User: My target is RuvC from Actinomyces massiliensis, an endonuclease that resolves Holliday junctions, and I have a 63-residue minibinder.

Target sequence: MSRRRLRVAGIDPSLTGTGVAVLTQGPEIVSEVLVRSRGRRTDTWPQRVGRVVSVAEQVSEQVQQTDLVVMEAPSYGHALEPGFYDRAMLTCAIAERLASPWLMVPPTVVKKWATGDGAAGKALVTARIRRFLPDAELKTSDVADAAAMALIGLSRLGGIEVVSKVRARLVDALQWPDPMSEALVGGEEPK

Starting binder: MDALEKFYDELERQIIKQLKKLKKERKKNGDGDEKEQRRIKRRIKTLLNILEFVRRRRRRRRR

A model of the two together, with the target as the first chain:
């Protein structure tokens, strides 16, 4: 365990309601935010891009001073769906603004980590995440999904107790960012 | 940094793949179903806009 308080963010990108959760070891909720935006059917392309950038700026502000950011990856199996590309653009815009190490996690992995079932519904995911975070509000499934991603990241950094072999294997299989950055944050002592 | 460039590369690849699929669908459909032709044209335009969005951001990062 690090000598200082870890901060791990989870982000569930959505143009209408991006879930953001920041956790510390325990685990314990530090913040939960739903970043909302509203668009119109008549929005021009520049207006749509402006909305994407505005949401990304707000999300970036919520995850300042973090050790690690975990985002939900777009599911390319849905690449013909209209909303897929809005999410992908938003994910790009957020990632550009992140100062912390970060990775993307597939939705199926998030669900399987939370519930054991990669096809689990949002209600079950929320219920399982609440077991880790009994004092969290988890007002929406977007915030609950964000909390799940933050728990995955916190597990990687040793901020929660080992919970199962399945969960450990899911975490170990992910392509984590540069370990040297994490090691330095994790409390290397001055000489 | 490497992760973001990897993501942009994959996204750009997927957009180009979908554009190729839609071009084939358009050819196969010919002058047939007008509703389907309008759907295909709208999707192509959307993907071209998104491709430009991705490419613009990649260029800005290189500055």
């Amino acid at each position: 365990m690090s000598r200082r308080r870890l901060r791990v963010a989870g982000i569930d990108p959505s143009l209408t309601g991006t879930g953001v959760a920041v956790l510390t070891q325990g685990p314990e909720i530090v913040s939960e935010v739903l970043v909302r935006s509203r668009g119109r059917r008549t929005d021009t392309w520049p207006q749509r891009v402006g909305r994407v950038v505005s949401v990304a700026e707000q999300v970036s502000e919520q995850v300042q001073q973090t050790d690690l950011v975990v985002m939900e990856a777009p599911s390319y199996g849905h690449a013909l769906e209209p909303g897929f590309y809005d999410r992908a653009m938003l994910t790009c815009a957020i990632a550009e603004r992140l100062a912390s190490p970060w990775l993307m996690v597939p939705p199926t992995v998030v669900k399987k980590w939370a519930t054991g079932d990669g096809a689990a519904g949002k209600a079950l995911v929320t219920a399982r995440i609440r077991r880790f975070l009994p004092d969290a509000e988890l007002k929406t499934s977007d915030v609950a999904d964000a909390a799940a991603m933050a728990l995955i990241g916190l597990s990687r950094l040793g901020g929660i107790e080992v919970v199962s072999k399945v969960r450990a294997r899911l975490v170990d299989a992910l392509q984590w960012p540069d370990p040297m950055s994490e090691a330095l944050v994790g409390g290397e002592e001055p000489k | 940094m490497d992760a973001l460039e990897k993501f942009y590369d994959e996204l750009e690849r997927q957009i180009i793949k979908q554009l190729k699929k839609l071009k084939k669908e358009r050819k196969k459909n010919g002058d047939g179903d007008e509703k389907e032709q309008r759907r295909i044209k709208r999707r192509i335009k959307t993907l071209l806009n998104i491709l430009e969005f991705v490419r613009r951001r990649r260029r800005r990062r290189r500055r």

What is the site like?

Expert: It centers on a target helix bearing Y85, D86, A88, M89, C92 and E96. Around it lie W45 and V49 on another helix, a strand with W102 to M104, and loops carrying P74 to L80 and Q175 to P177. The binder lays two helices across this surface. All structures here are computed, and the effects on binding are predictions that no experiment has checked.

User: What does A3→R do on the binder's first helix?

Expert: It outperforms the starting binder by a wide margin in silico. Alanine touches only the target's W102. Arginine also reaches L103 and P177 and hydrogen-bonds to the backbone of W102, Q175 and W176, probably because its long side chain delivers several donors to exposed carbonyls. This mutant becomes the working design.

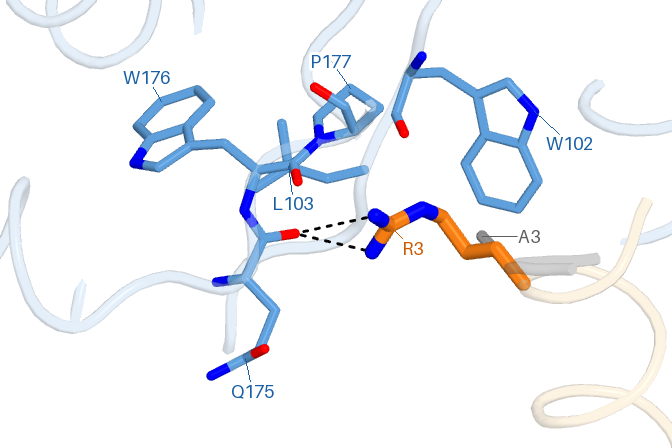
A3→R near target W102, L103 and Q175 to P177, with the old side chain gray, the new one orange and target residues blue. The close-ups each come from a single predicted structure, whose polar contacts are dashed; the text goes by what most predictions agree on, which may be fewer bonds.

User: And Y8→W with L11→K, on the same helix?

Expert: The pair underperforms badly in silico. Y8 normally packs against target C92 and hydrogen-bonds to E96, while L11 rests on target Y85 and A88. The mutant has no reliable predicted placement, so its contacts are unknown. A bulkier ring or a charge in a nonpolar spot could each be responsible.

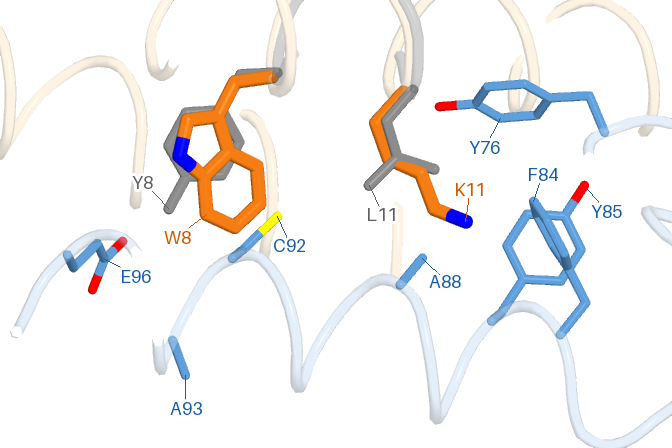
Y8→W and L11→K laid onto the earlier design's pose, near target Y85, A88, C92 and E96.

User: What about F7→H?

Expert: In silico it matches the working design. Phenylalanine lies against target P74, T91, C92 and M104. Histidine keeps M104 and adds W102, while the binder's L4 picks up C92, which may compensate. F7 stays.

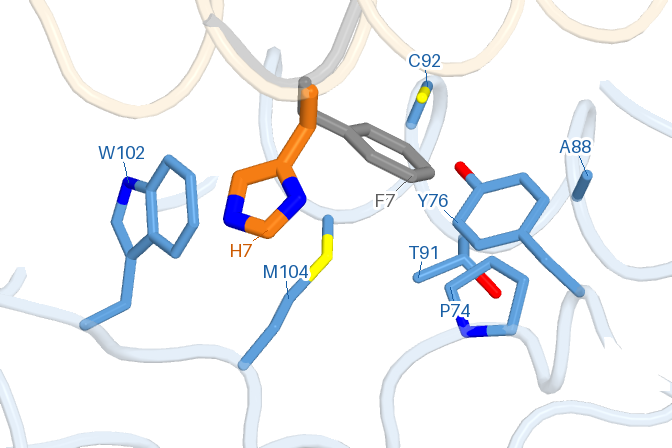
F7→H among target P74, T91, C92, W102 and M104.

User: How does Y8→F fare?

Expert: It underperforms in silico. The ring still meets target C92, but both the packing and the hydrogen bond with E96 disappear. Since only a hydroxyl is removed, that group likely helps hold the first helix against the acidic side chain.

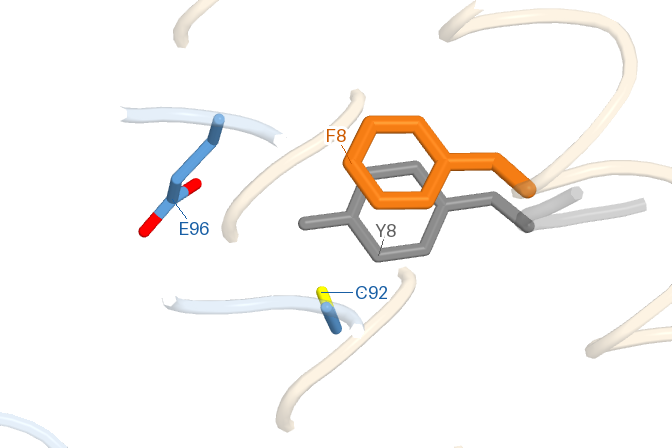
Y8→F beside target C92 and E96.

User: On the second helix, what does N49→M give?

Expert: A mutant that underperforms in silico. Asparagine and methionine both lie against target W45, so the longer, greasier side chain finds no new partner. The contacts leave the drop unexplained.

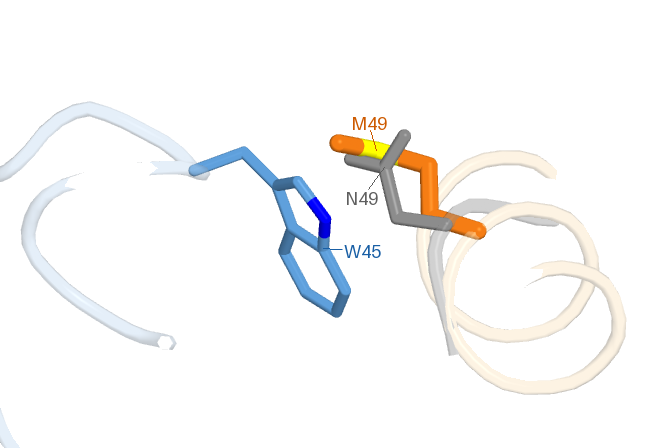
N49→M next to target W45.

User: And R57→F, further along that helix?

Expert: This one heavily underperforms in silico. Arginine forms a salt bridge with target E96. Phenylalanine touches A93 and E96 but cannot pair with the charge, and the binder's L4 loses target A95. Leaving the acid beside a bulky ring instead of a positive partner may be the cost.

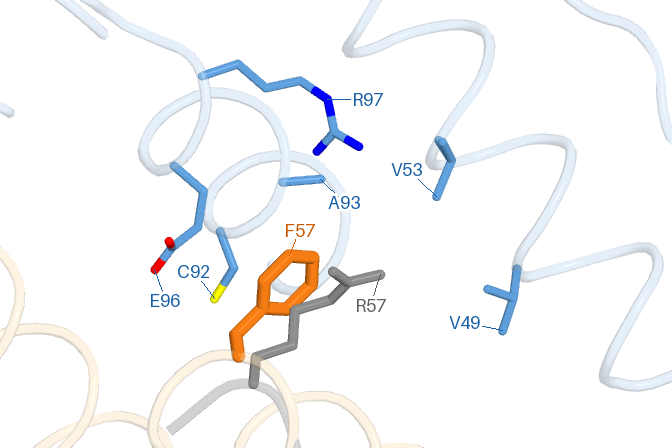
R57→F near target A93, E96 and R97.

User: What happens with N49→S?

Expert: Serine underperforms asparagine in silico. It still touches target W45, so again the contacts give no clear reason. Being small and polar is apparently not enough here.

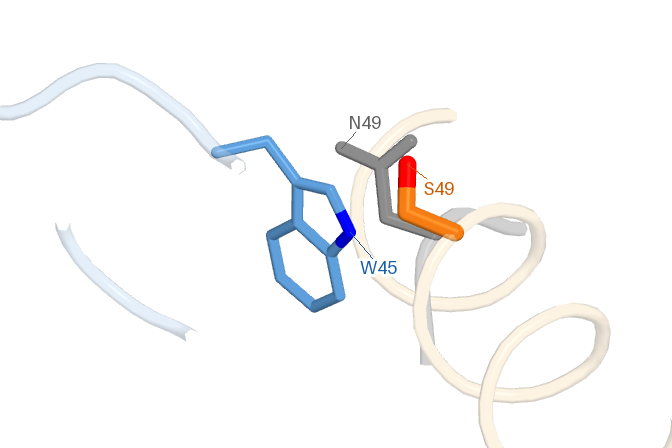
N49→S next to target W45.

User: How about L11→Y?

Expert: The mutant underperforms in silico. Tyrosine keeps leucine's contacts with target Y85 and A88, adds M89 and C92, and hydrogen-bonds to the backbone of Y85 and M89. However, the binder's I50 loses M89. The larger ring may crowd out its neighbor, so extra contacts need not mean a better fit.

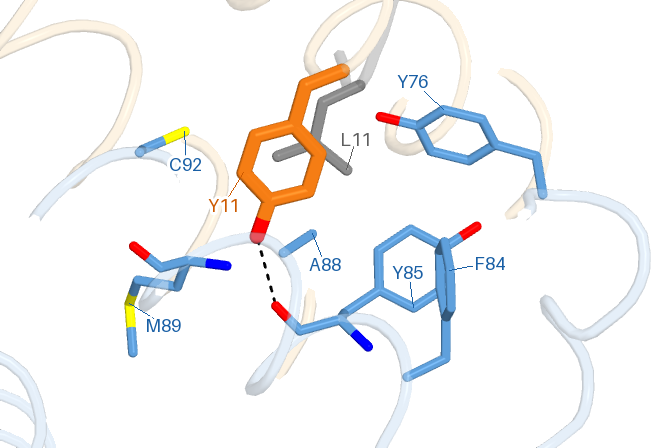
L11→Y against target Y85, A88, M89 and C92.

User: What does T46→Y do on the second helix?

Expert: It greatly outperforms the working design in silico. Threonine has no consistent contact with the target. Tyrosine packs against target W45 and Y85 and hydrogen-bonds to D86, including its backbone, while the binder's Q14 gains Y85. A ring tipped with a hydroxyl seems well suited to aromatic surface beside an acid. Y46 joins R3 in the working design.

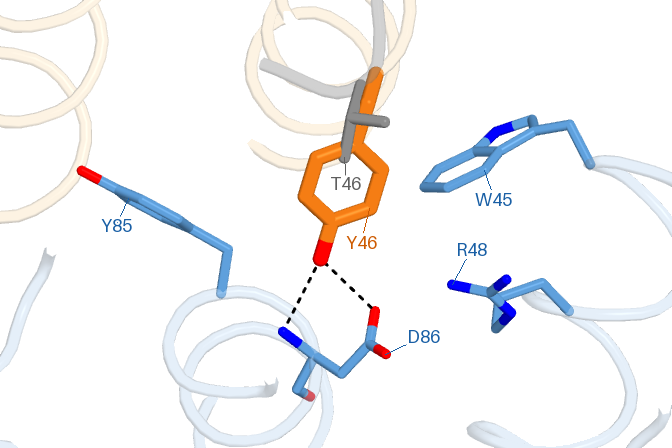
T46→Y among target W45, R48, Y85 and D86.

User: And I15→T, back on the first helix?

Expert: The two are level in silico. Isoleucine packs on target Y85, whereas threonine only grazes it, and the binder's Q14 loses that ring too. These contacts seem dispensable, but nothing is gained, so I15 stays.

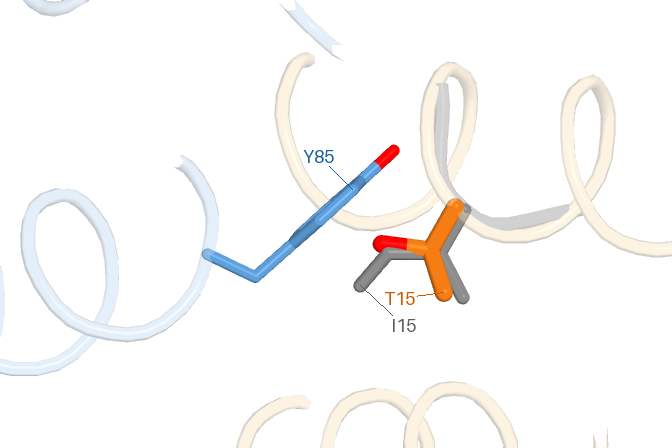
I15→T beside target Y85.

User: What about F7→H now that Y46 is present?

Expert: It again ties in silico. Histidine trades target P74, T91 and C92 for W102 and keeps M104. The binder's L4 gains C92 and its R61 meets E96. Either ring appears acceptable, and F7 is retained.

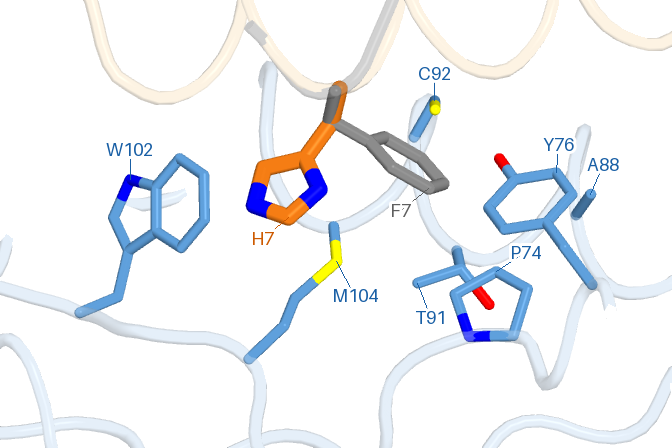
F7→H near target P74, T91, C92, W102 and M104.

User: How do Q18→S and E25→R do together on the first helix?

Expert: They make little difference in silico. Q18 only brushes target L80 and Y85, while serine packs against Y85 and hydrogen-bonds to it. R25 skims L80, where glutamate had no lasting contact. The binder's Q14 swaps packing on Y85 for a backbone hydrogen bond, and its R43 bonds to L80's backbone. Neither mutation is kept.

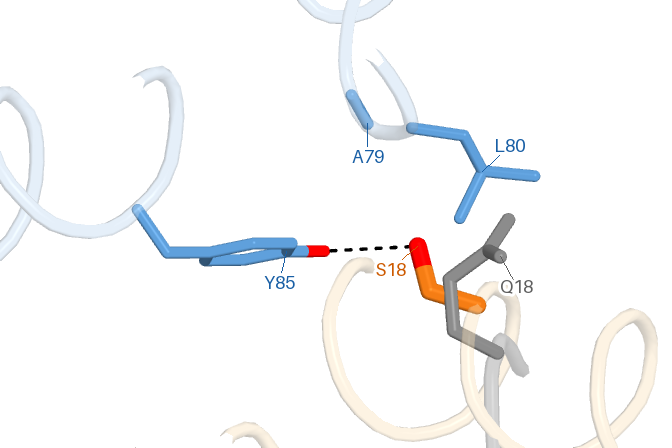
Q18→S near target A79, L80 and Y85.

User: What is the result of N49→F?

Expert: It underperforms severely in silico. The ring adds target V49 to the existing W45 contact, but the binder's I50 loses W45, its Q14 loses Y85, and its R57 sits near the like-charged target R97. The bulk may disturb how the helices sit. Since serine and methionine also fall short, size cannot be the whole explanation for the preference for asparagine.

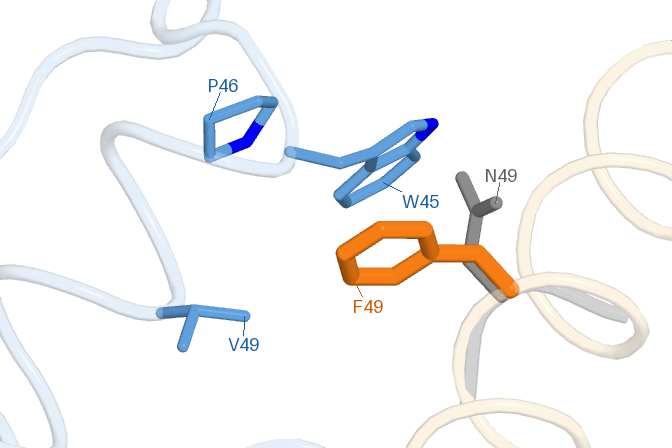
N49→F beside target W45, P46 and V49.

User: And Q18→S alone?

Expert: It performs on a par with the working design in silico. Serine again replaces a glancing contact with packing and a hydrogen bond to target Y85, and the binder's Q14 and R43 rearrange as before. Those shifts therefore do not need R25, and they bring no net benefit. Q18 stays.

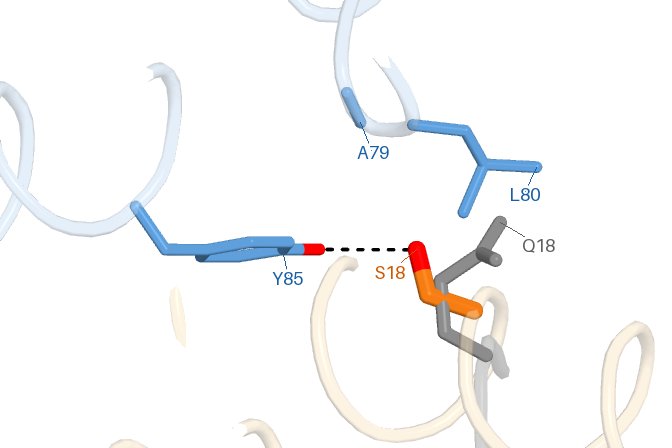
Q18→S alone, near target A79, L80 and Y85.

User: What about E10→Q on the first helix with L48→Q on the second?

Expert: In silico, performance is essentially unchanged. Q10 rests on target Y76, which glutamate hardly reaches, and position 48 has no regular target contact in either form. The binder's R57 also lies near target R97. Small effects could cancel, and neither mutation is carried forward.

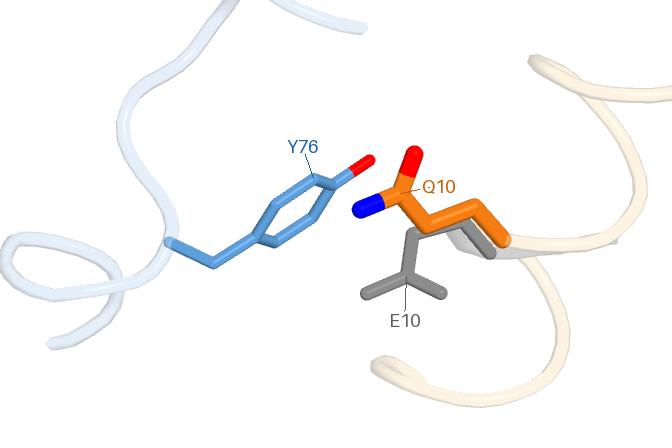
E10→Q beside target Y76.

User: How does Q14→T compare?

Expert: It comes out about even in silico. Glutamine spans target Y76 and Y85, while the shorter threonine keeps only Y76, and the binder's R43 gains a hydrogen bond to target L80's backbone. Bridging both rings seems optional. Q14 remains.

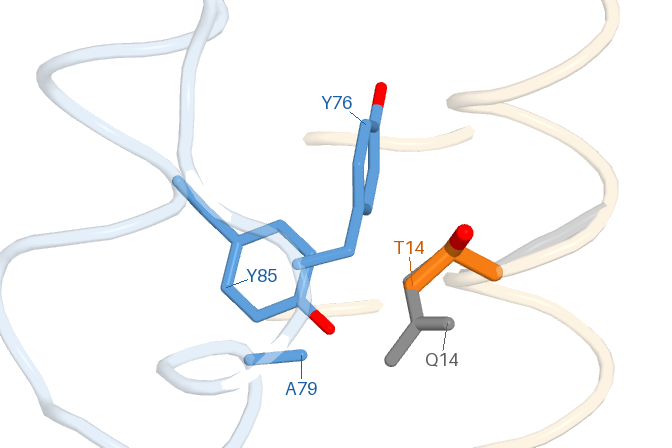
Q14→T near target Y76, A79 and Y85.

User: And R57→M?

Expert: Methionine matches arginine in silico. It packs against target E96 without a salt bridge, but the binder's R61, one helical turn along, now forms one. That handover may explain why methionine is tolerated where phenylalanine is not, although the two are compared in different working designs. R57 is kept.

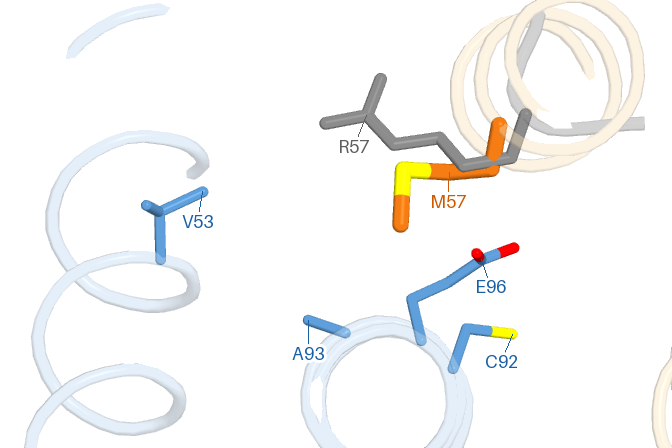
R57→M near target C92, A93 and E96.

User: What do I50→V and F53→W do on the second helix?

Expert: Together they outperform the working design in silico. Valine keeps isoleucine's contacts with target W45, Y85 and M89. Tryptophan keeps phenylalanine's V49 and M89 and extends to C92. The binder's R57 stops packing against E96 but retains the salt bridge. A smaller residue beside a larger ring may fill this nonpolar patch better, though neither mutation can be credited alone. Both are adopted.

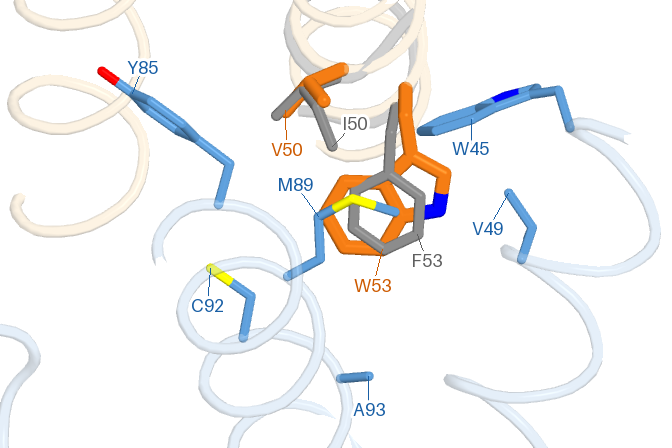
I50→V and F53→W against target W45, V49, Y85, M89 and C92.

User: Which design is best overall?

Expert: The one combining A3→R, T46→Y, I50→V and F53→W. It far outperforms the starting binder in silico, with a confidently predicted interface.

Final binder: MDRLEKFYDELERQIIKQLKKLKKERKKNGDGDEKEQRRIKRRIKYLLNVLEWVRRRRRRRRR

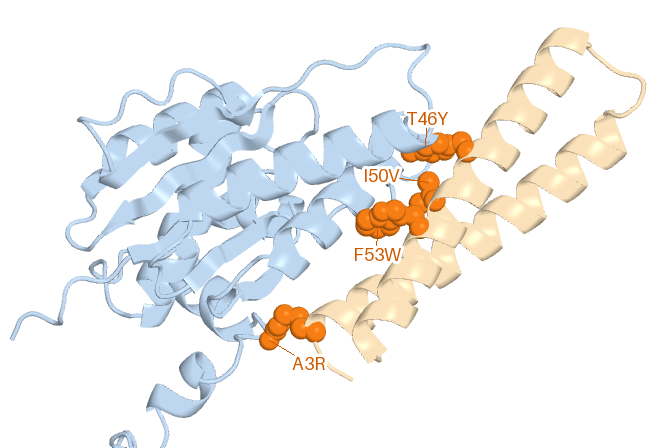
The final complex, with the target pale blue, the binder pale orange and side chains that differ from the start as orange spheres.

User: So what does this target want from a binder?

Expert: The predictions favor a snug nonpolar center with well-placed hydrogen bonds around it. The largest gains come from arginine at binder position 3, reaching the target backbone at W102, Q175 and W176, and tyrosine at 46, meeting target W45, Y85 and D86. In the center they favor leucine at 11 and the V50 and W53 pair, covering target Y85, A88, M89 and C92. Target E96 appears to want tyrosine's hydroxyl at binder position 8 and a nearby positive charge, from R57 or possibly R61.

Binder position 7 accepts phenylalanine or histidine, and the substitutions tried at 10, 14, 15, 18, 25 and 48 change little, some judged only in pairs. The predictions argue against phenylalanine at 8 or 57, tyrosine at 11, the W8 and K11 combination, and replacing N49 with serine, methionine or phenylalanine.